Mutations in a minibinder against ribosomal protein eL18

The binder covers a surface made of two helices, their neighbouring loops and the C-terminal strand of the target, large ribosomal subunit protein eL18 from an unclassified Candidatus Micrarchaeota. All structures and outcomes here are computed predictions, and real binding may differ.

Target sequence: MVKKGPENVQLVSLIKFLEQSGARNKVAIWKKTAFLLSKPTRQRPEVNLRSIDCNSSEGDFVIVPGKVLSEGRLTHKVTLAAFRVSKPASEKLSKAGCKTISIKQLVESNPKGSKIVFLVK

Starting binder (88 residues): SIETVKKVLPEDKPTFSTSIYSRIYIKRILDDGTLSVDAVDKDGEVEEKNAYLEEDDEDDDIIFLWLVKEDGNSLFLAVFTSDGEFLQ

The predicted pose of the binder on its target:
């Protein structure tokens, strides 16, 4: 019998939180985030730093409902919420002075989801 | 429905803005159901891009509008009801 790992439990909890937050606040992007994260790993969005840089401005909050990859660079500071960030991407984000927070933290700080850069594959 | 949203989408006037685009104009609806848009950056430069509508898989009253980016990623633009009312 194969037991669930901590990541699976954390993902299920996050999906439920997003669904509840979307319903409570009437925010479609939280529900969409939950839906995209519920997909098998290979079907989840993967977004490179270049795409984040091209689609954001200084001070933006960016959500990626999947994995952030390291191709490209950041030319301005953003606050990123993603389900996963590759190690090379995390290093580049830190060096650029960007802030990384959890998706839960983003939703808690901005429950209406206003003015968020939402990127999917 | 997507067809209802297409009927109410304004043509050739500013509909949406993002942090990098001051205005996005829907130019035309293409035969395959996707949209052609002009995206005006903050310097006033115009880029021609594609956009598409997507029915939400779980809530039949929700329709997303997405902008297609050069790397194949999609940028969120707006949400409409199935009757074509703008929500976000």
């Amino acid at each position: 019998m194969v037991k669930k790992g901590p990541e699976n439990v954390q993902l299920v909890s996050l999906i439920k939180f997003l669904e509840q937050s979307g319903a409570r606040n009437k925010v479609a992007i939280w529900k969409k985030t939950a839906f995209l994260l519920s997909k098998p790993t290979r079907q989840r969005p993967e977004v490179n730093l270049r795409s984040i840089d091209c689609n954001s401005s200084e001070g933006d909050f960016v959500i990626v409902p999947g994995k952030v990859l390291s191709e490209g660079r950041l030319t301005h500071k953003v606050t990123l919420a993603a389900f996963r960030v590759s190690k090379p991407a995390s290093e580049k984000l830190s060096k650029a002075g960007c802030k990384t927070i959890s998706i839960k933290q983003l939703v808690e700080s901005n429950p209406k989801g206003s003015k968020i850069v939402f990127l999917v594959k | 429905s997507i067809e209802t949203v297409k009927k109410v989408l304004p043509e050739d006037k500013p509909t949406f803005s993002t942090s990098i685009y001051s205005r996005i104009y829907i130019k035309r609806i293409l035969d395959d159901g996707t949209l052609s848009v002009d995206a005006v950056d903050k310097d006033g430069e115009v880029e021609e891009k594609n956009a598409y509508l997507e029915e939400d898989d779980e809530d039949d009253d929700i329709i997303f509008l997405w902008l297609v980016k050069e790397d194949g990623n999609s940028l969120f633009l707006a949400v409409f009801t199935s009757d074509g009312e703008f929500l976000q």

1. S19N ranks worse than the starting design. In a binder loop, Ser19 hydrogen-bonds to target Asp60 and, through its backbone, to target Ser57. Asn19 makes neither bond and reaches the backbone of target Lys115 instead, while binder Gln88 gains a bond to the backbone of target Lys26. The longer amide probably fits poorly where the small hydroxyl sat, so serine stays.

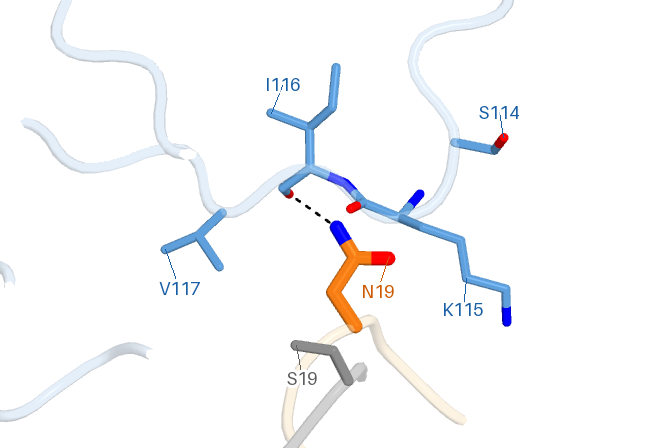
S19N near target Lys115, with the old binder laid onto the new pose, the old side chain gray, the new one orange and target residues blue. Here and below, any dashes link polar atoms that lie close in one sampled model; the text follows the consensus of the predictions, so the two can differ.

2. E54P is predicted to be severely damaging. Glu54, in the binder's third strand, forms a salt bridge with target Lys32. With proline, no reliable bound arrangement emerges. Proline removes both the charge and a backbone NH, so a lost ion pair or a distorted strand could be responsible.

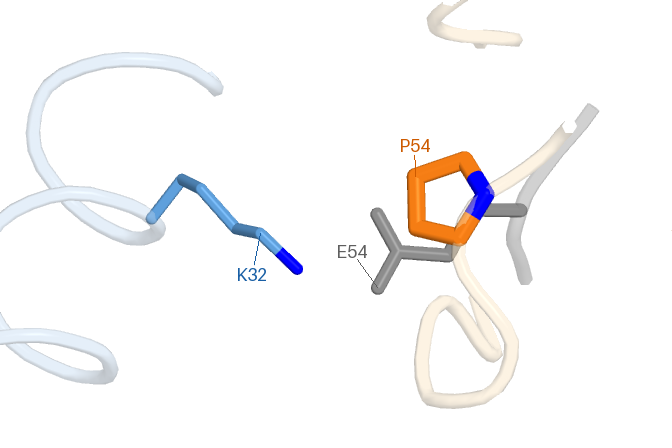
E54P and target Lys32, with the variant laid onto the earlier design's pose.

3. D57P scores above the starting design and is carried forward. Binder loop residue 57 lies against target Phe35 before and after, but a nonpolar ring plausibly suits that aromatic neighbour better than a carboxylate, and may stiffen the loop. Binder Asp59 also gains a salt bridge to target Lys31, while binder Asn73 loses its hydrogen bond to the backbone of target Val120.

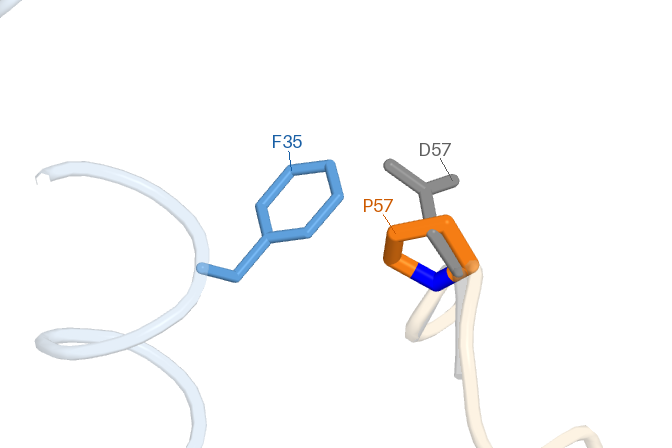
D57P beside target Phe35.

4. With N73T, predicted affinity increases, and this becomes the best design so far. In the binder's fifth strand, threonine keeps the hydrogen bond that asparagine made to target Ser51 and adds packing against Ser51 and Leu119. The backbone of binder Asp71 also gains a bond to target Lys121. Offering both a hydroxyl and a methyl group, threonine seems well matched to this partly polar, partly hydrophobic patch.

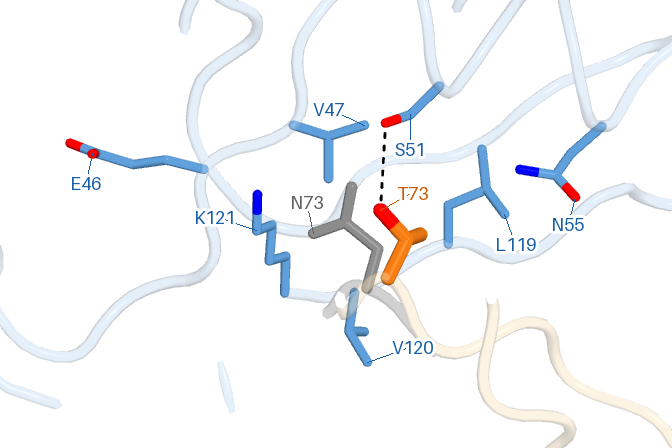
N73T among target Ser51, Leu119, Val120 and Lys121.

5. E55Q+E58R+K69L ranks better again, and all three mutations are retained. Binder Glu58 sat close to the like charge of target Glu19; Arg58 forms a salt bridge there and still leans on target Phe35. In the fourth strand, Leu69 gives up the lysine's hydrogen bond to target Asn55 but stays packed against it. Binder residue 55 has no lasting target contact in either form, and binder Thr73 now also touches target Lys121. Turning repulsion into attraction is an appealing explanation, although no mutation was tested alone.

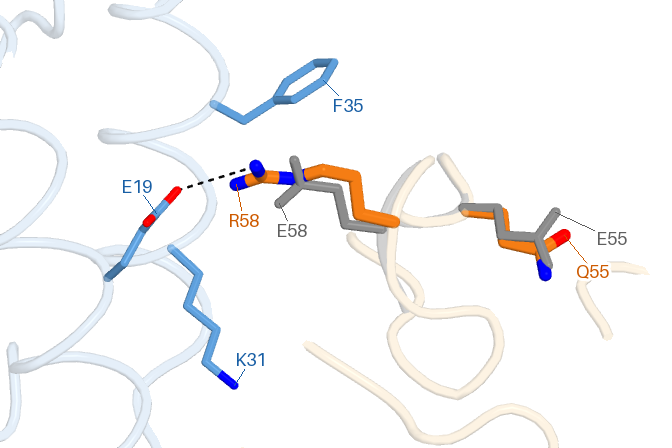
E58R and E55Q with target Glu19, Lys31 and Phe35.

6. A78G scores below the best design so far. Neither residue at this fifth-strand position holds a contact with the target. However, binder Val79 leaves target Ala28, and binder Gln88 loses its hydrogen bonds to the backbone of target Lys26 and Ala28. Glycine may loosen the strand that positions them.

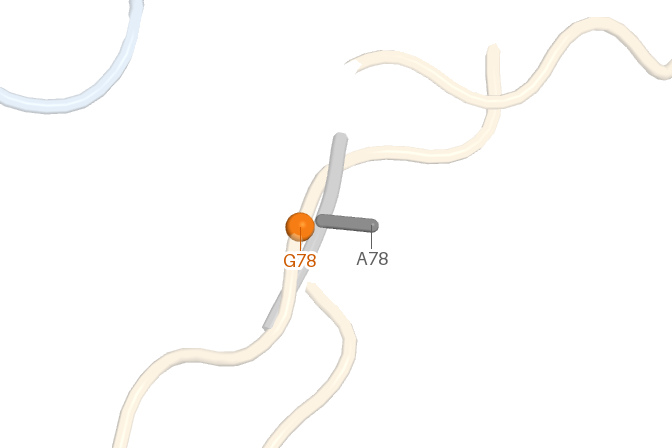
A78G, with no target residue close enough to be drawn.

7. E54G is expected to be a much weaker binder. The salt bridge to target Lys32 disappears, as do the contacts of binder Thr73 with target Lys121 and binder Gln88 with target Lys26. A bridge from binder Asp59 to target Lys31 does not compensate. Together with E54P, this suggests that the glutamate's charge matters, though glycine and proline are also both poor strand formers.

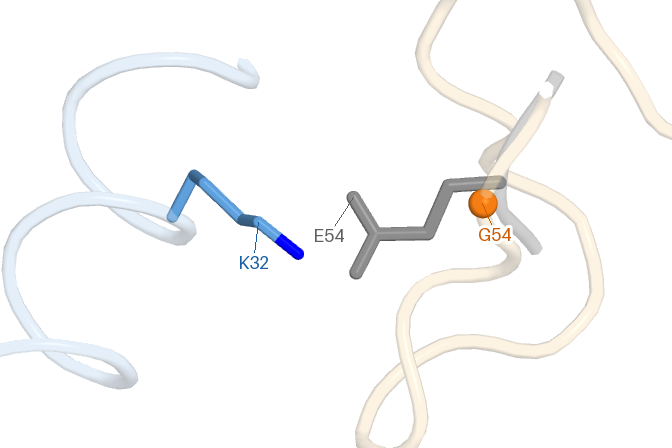
E54G opposite target Lys32.

8. I20V leaves predicted affinity about unchanged and is not adopted. Valine in this binder loop rests against target Asn55 and Ser56 just as isoleucine does, so the extra carbon appears dispensable.

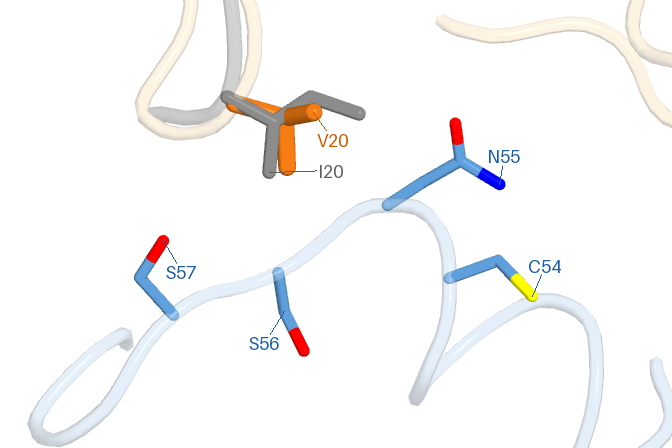
I20V beside target Asn55 and Ser56.

9. For L67E, predicted affinity decreases. Position 67, in the binder's fourth strand, has no persistent target contact with either side chain. Yet binder Ser19 shifts from target Ser57 and Asp60 to Ser114 and Lys115, and binder Ile20 leaves target Asn55. A charge in place of leucine may disturb the binder's own packing and displace this loop.

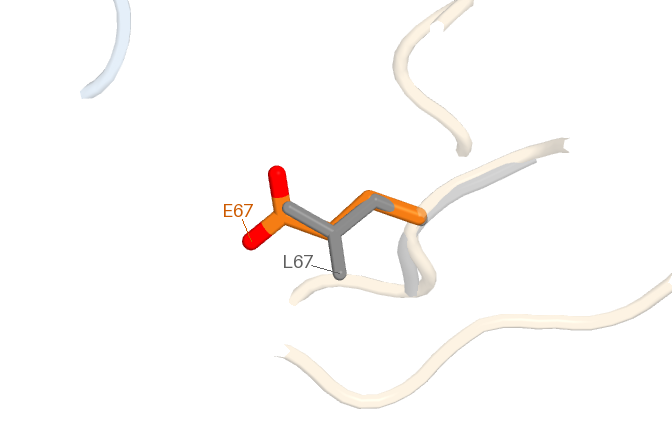
L67E, with no target residue near enough to be shown.

10. I62V is predicted to be tolerated, without displacing the best design so far. Both side chains only graze target Ala28 from the fourth strand, so shortening this one probably sacrifices little.

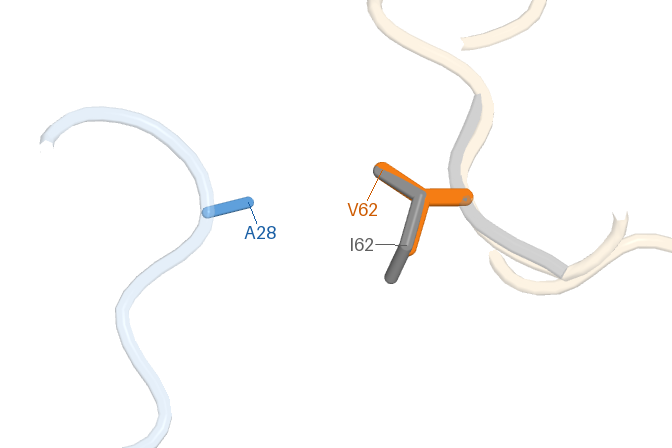
I62V near target Ala28.

11. V79G ranks worse. Val79, in the binder's fifth strand, packs against target Ala28, and glycine has no side chain to do so. Binder Gln88 exchanges its bonds to target Lys26 and Ala28 for a backbone-to-backbone bond with Ala28, and binder Asp59 and Ile62 reach target Lys31. These gains apparently cannot offset the lost hydrophobic contact or the added flexibility.

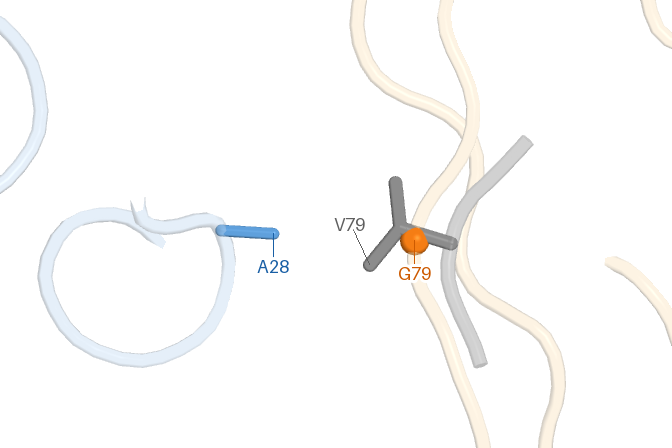
V79G next to target Ala28.

12. I20V+N50T+F76L scores level with the best design so far and is not kept. Val20 preserves the contacts with target Asn55 and Ser56, and third-strand residue 50 stays clear of the target. In the fifth strand, Leu76 retains the phenylalanine's packing and backbone bond with target Phe118 but no longer reaches target Ile29. Binder Trp66, Thr73 and Val79 lose contact with target Lys32, Lys121 and Ala28, respectively, while Thr73 packs against target Ser51. The contacts do not explain why these losses cost so little.

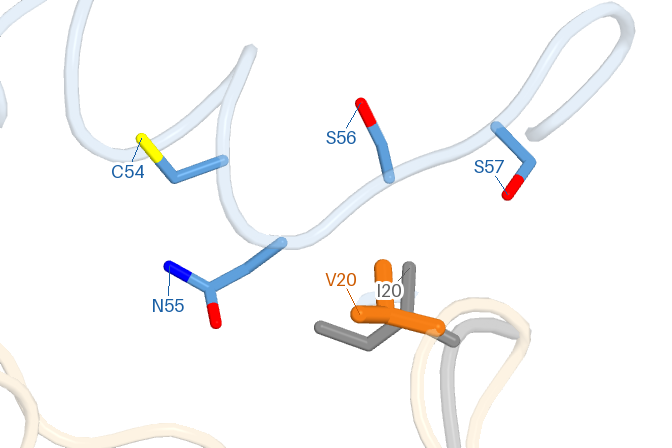
I20V with target Cys54, Asn55, Ser56 and Ser57.

13. F76H ranks about the same, so phenylalanine remains. Histidine still lies against target Ile29 and Phe118 and keeps the backbone bond to Phe118, although binder Thr73 slips off target Lys121. A smaller, more polar ring seems adequate here.

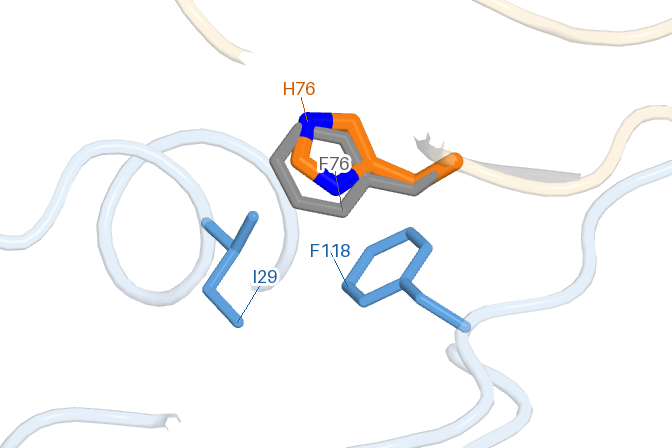
F76H against target Ile29 and Phe118.

14. S22T is predicted to be neutral and is left out. Neither serine nor threonine engages the target from this site in the binder's first strand, consistent with the added methyl making little difference.

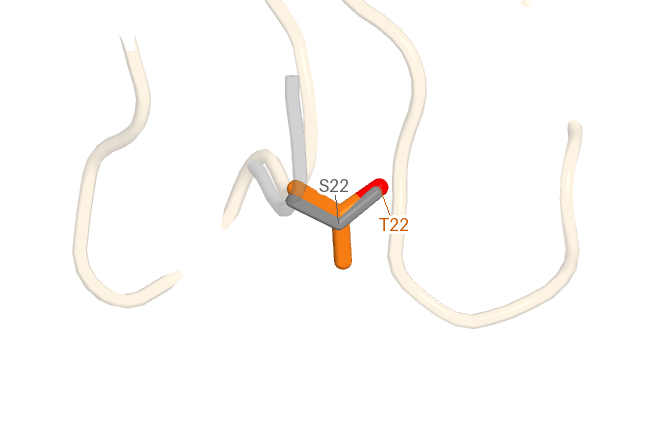
S22T, with no target residue within drawing range.

15. With F76Y, predicted affinity holds steady, and the best design so far stands. Tyrosine reproduces the packing on target Ile29 and Phe118 and the backbone bond. That bond, shared by every residue tried here, may matter more than the exact side chain.

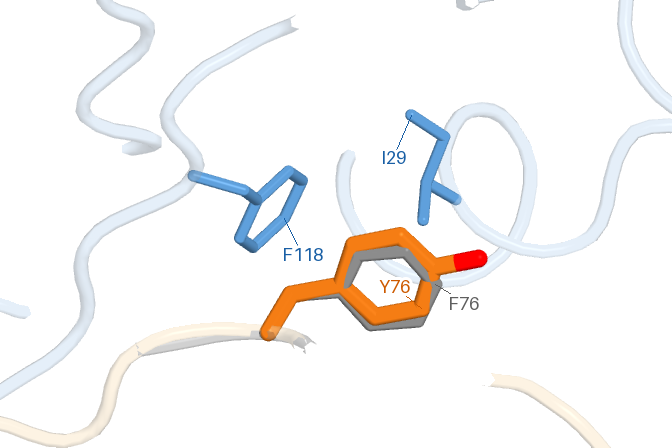
F76Y beside target Ile29 and Phe118.

16. S74E is predicted to be tolerated but brings no gain and is dropped. This fifth-strand residue pairs with target Val120 backbone to backbone, which glutamate does as readily as serine. Binder Thr73 shifts its packing from target Lys121 to Ser51.

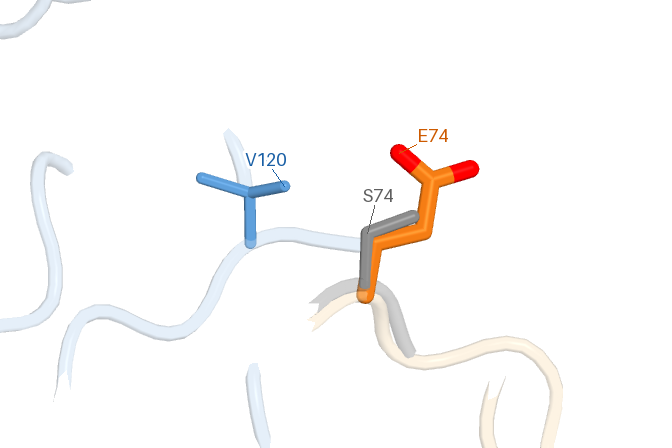
S74E alongside target Val120.

17. R58L+L69Y+D71Q scores far below the best design so far. Leu58 stays on target Phe35 but cannot form the salt bridge with target Glu19. The bulkier Tyr69 extends from target Asn55 to Ser51 and Cys54. In the adjoining loop, Gln71 loses the aspartate's hydrogen bonds to target Ser51 and Lys121 and only brushes the latter. Binder Trp66 leaves target Lys32, and binder Thr73 leaves target Leu119 and Lys121. Lost polar pairings and crowding by tyrosine are both plausible causes, and cannot be separated.

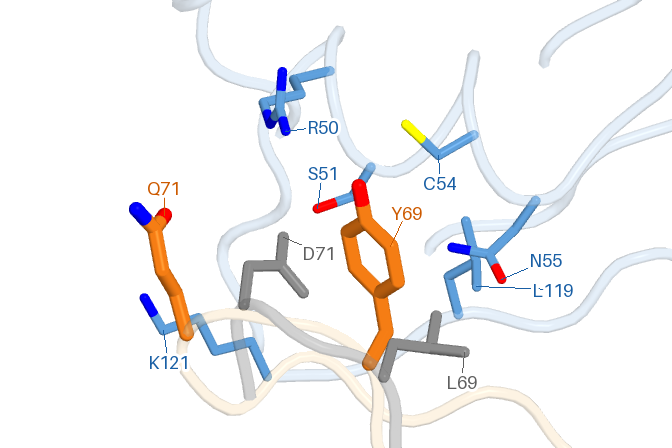
L69Y and D71Q with target Ser51, Cys54, Asn55 and Lys121.

18. T73Y ranks on a par with the best design so far and is not retained. Tyrosine packs against target Val47, Ser51 and Lys121 and hydrogen-bonds to target Asn48, including its backbone. It gives up the threonine's bond to Ser51 and contact with Leu119, and binder Asp71 also loses its bond to Ser51. Gains and losses appear to cancel.

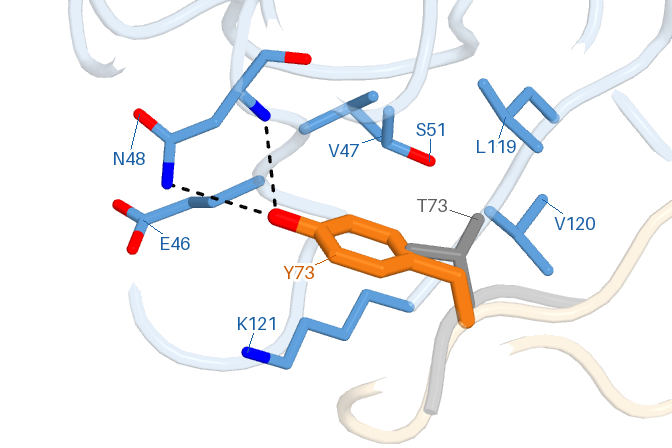
T73Y among target Val47, Asn48, Ser51 and Lys121.

The best design overall is design 5, which carries E55Q+D57P+E58R+K69L+N73T. It ranks far better than the start and has a confidently predicted interface.

Final binder: SIETVKKVLPEDKPTFSTSIYSRIYIKRILDDGTLSVDAVDKDGEVEEKNAYLEQDPRDDDIIFLWLVLEDGTSLFLAVFTSDGEFLQ

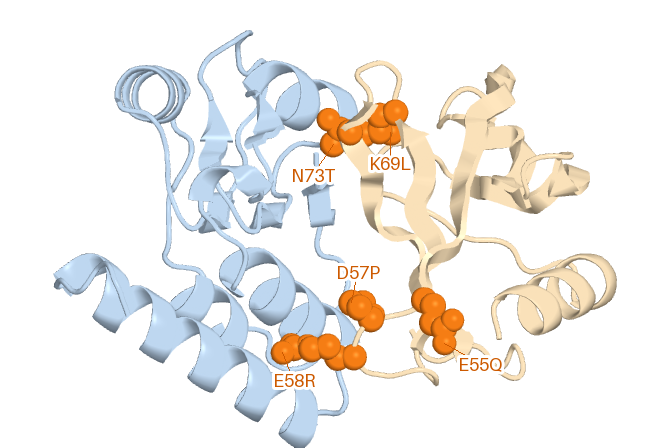
The final complex, with the target pale blue, the binder pale orange and side chains that differ from the start as orange spheres.

The predictions favor a binder that pairs backbone to backbone with target Phe118 and Val120, through positions 76 and 74, where side chains can vary. Hydrophobic packing comes from binder Phe64, Trp66 and Leu75, which were never mutated, and from Val79, together covering target Ala28, Lys32 and Phe118 to Val120.

Around this core, the favored binder has glutamate at 54 facing target Lys32, proline at 57 against target Phe35, and a small serine at 19 for target Ser57 and Asp60. Position 73, beside target Ser51, does best with a residue combining a hydroxyl and nonpolar surface, threonine or tyrosine. Arg58 opposite target Glu19, Leu69 on target Asn55 and Asp71 on target Ser51 are supported only by combined mutations. The predictions argue against glycine at strand positions 54, 78 and 79, proline at 54, and glutamate in place of Leu67, even though residues 67 and 78 make no steady contact with the target.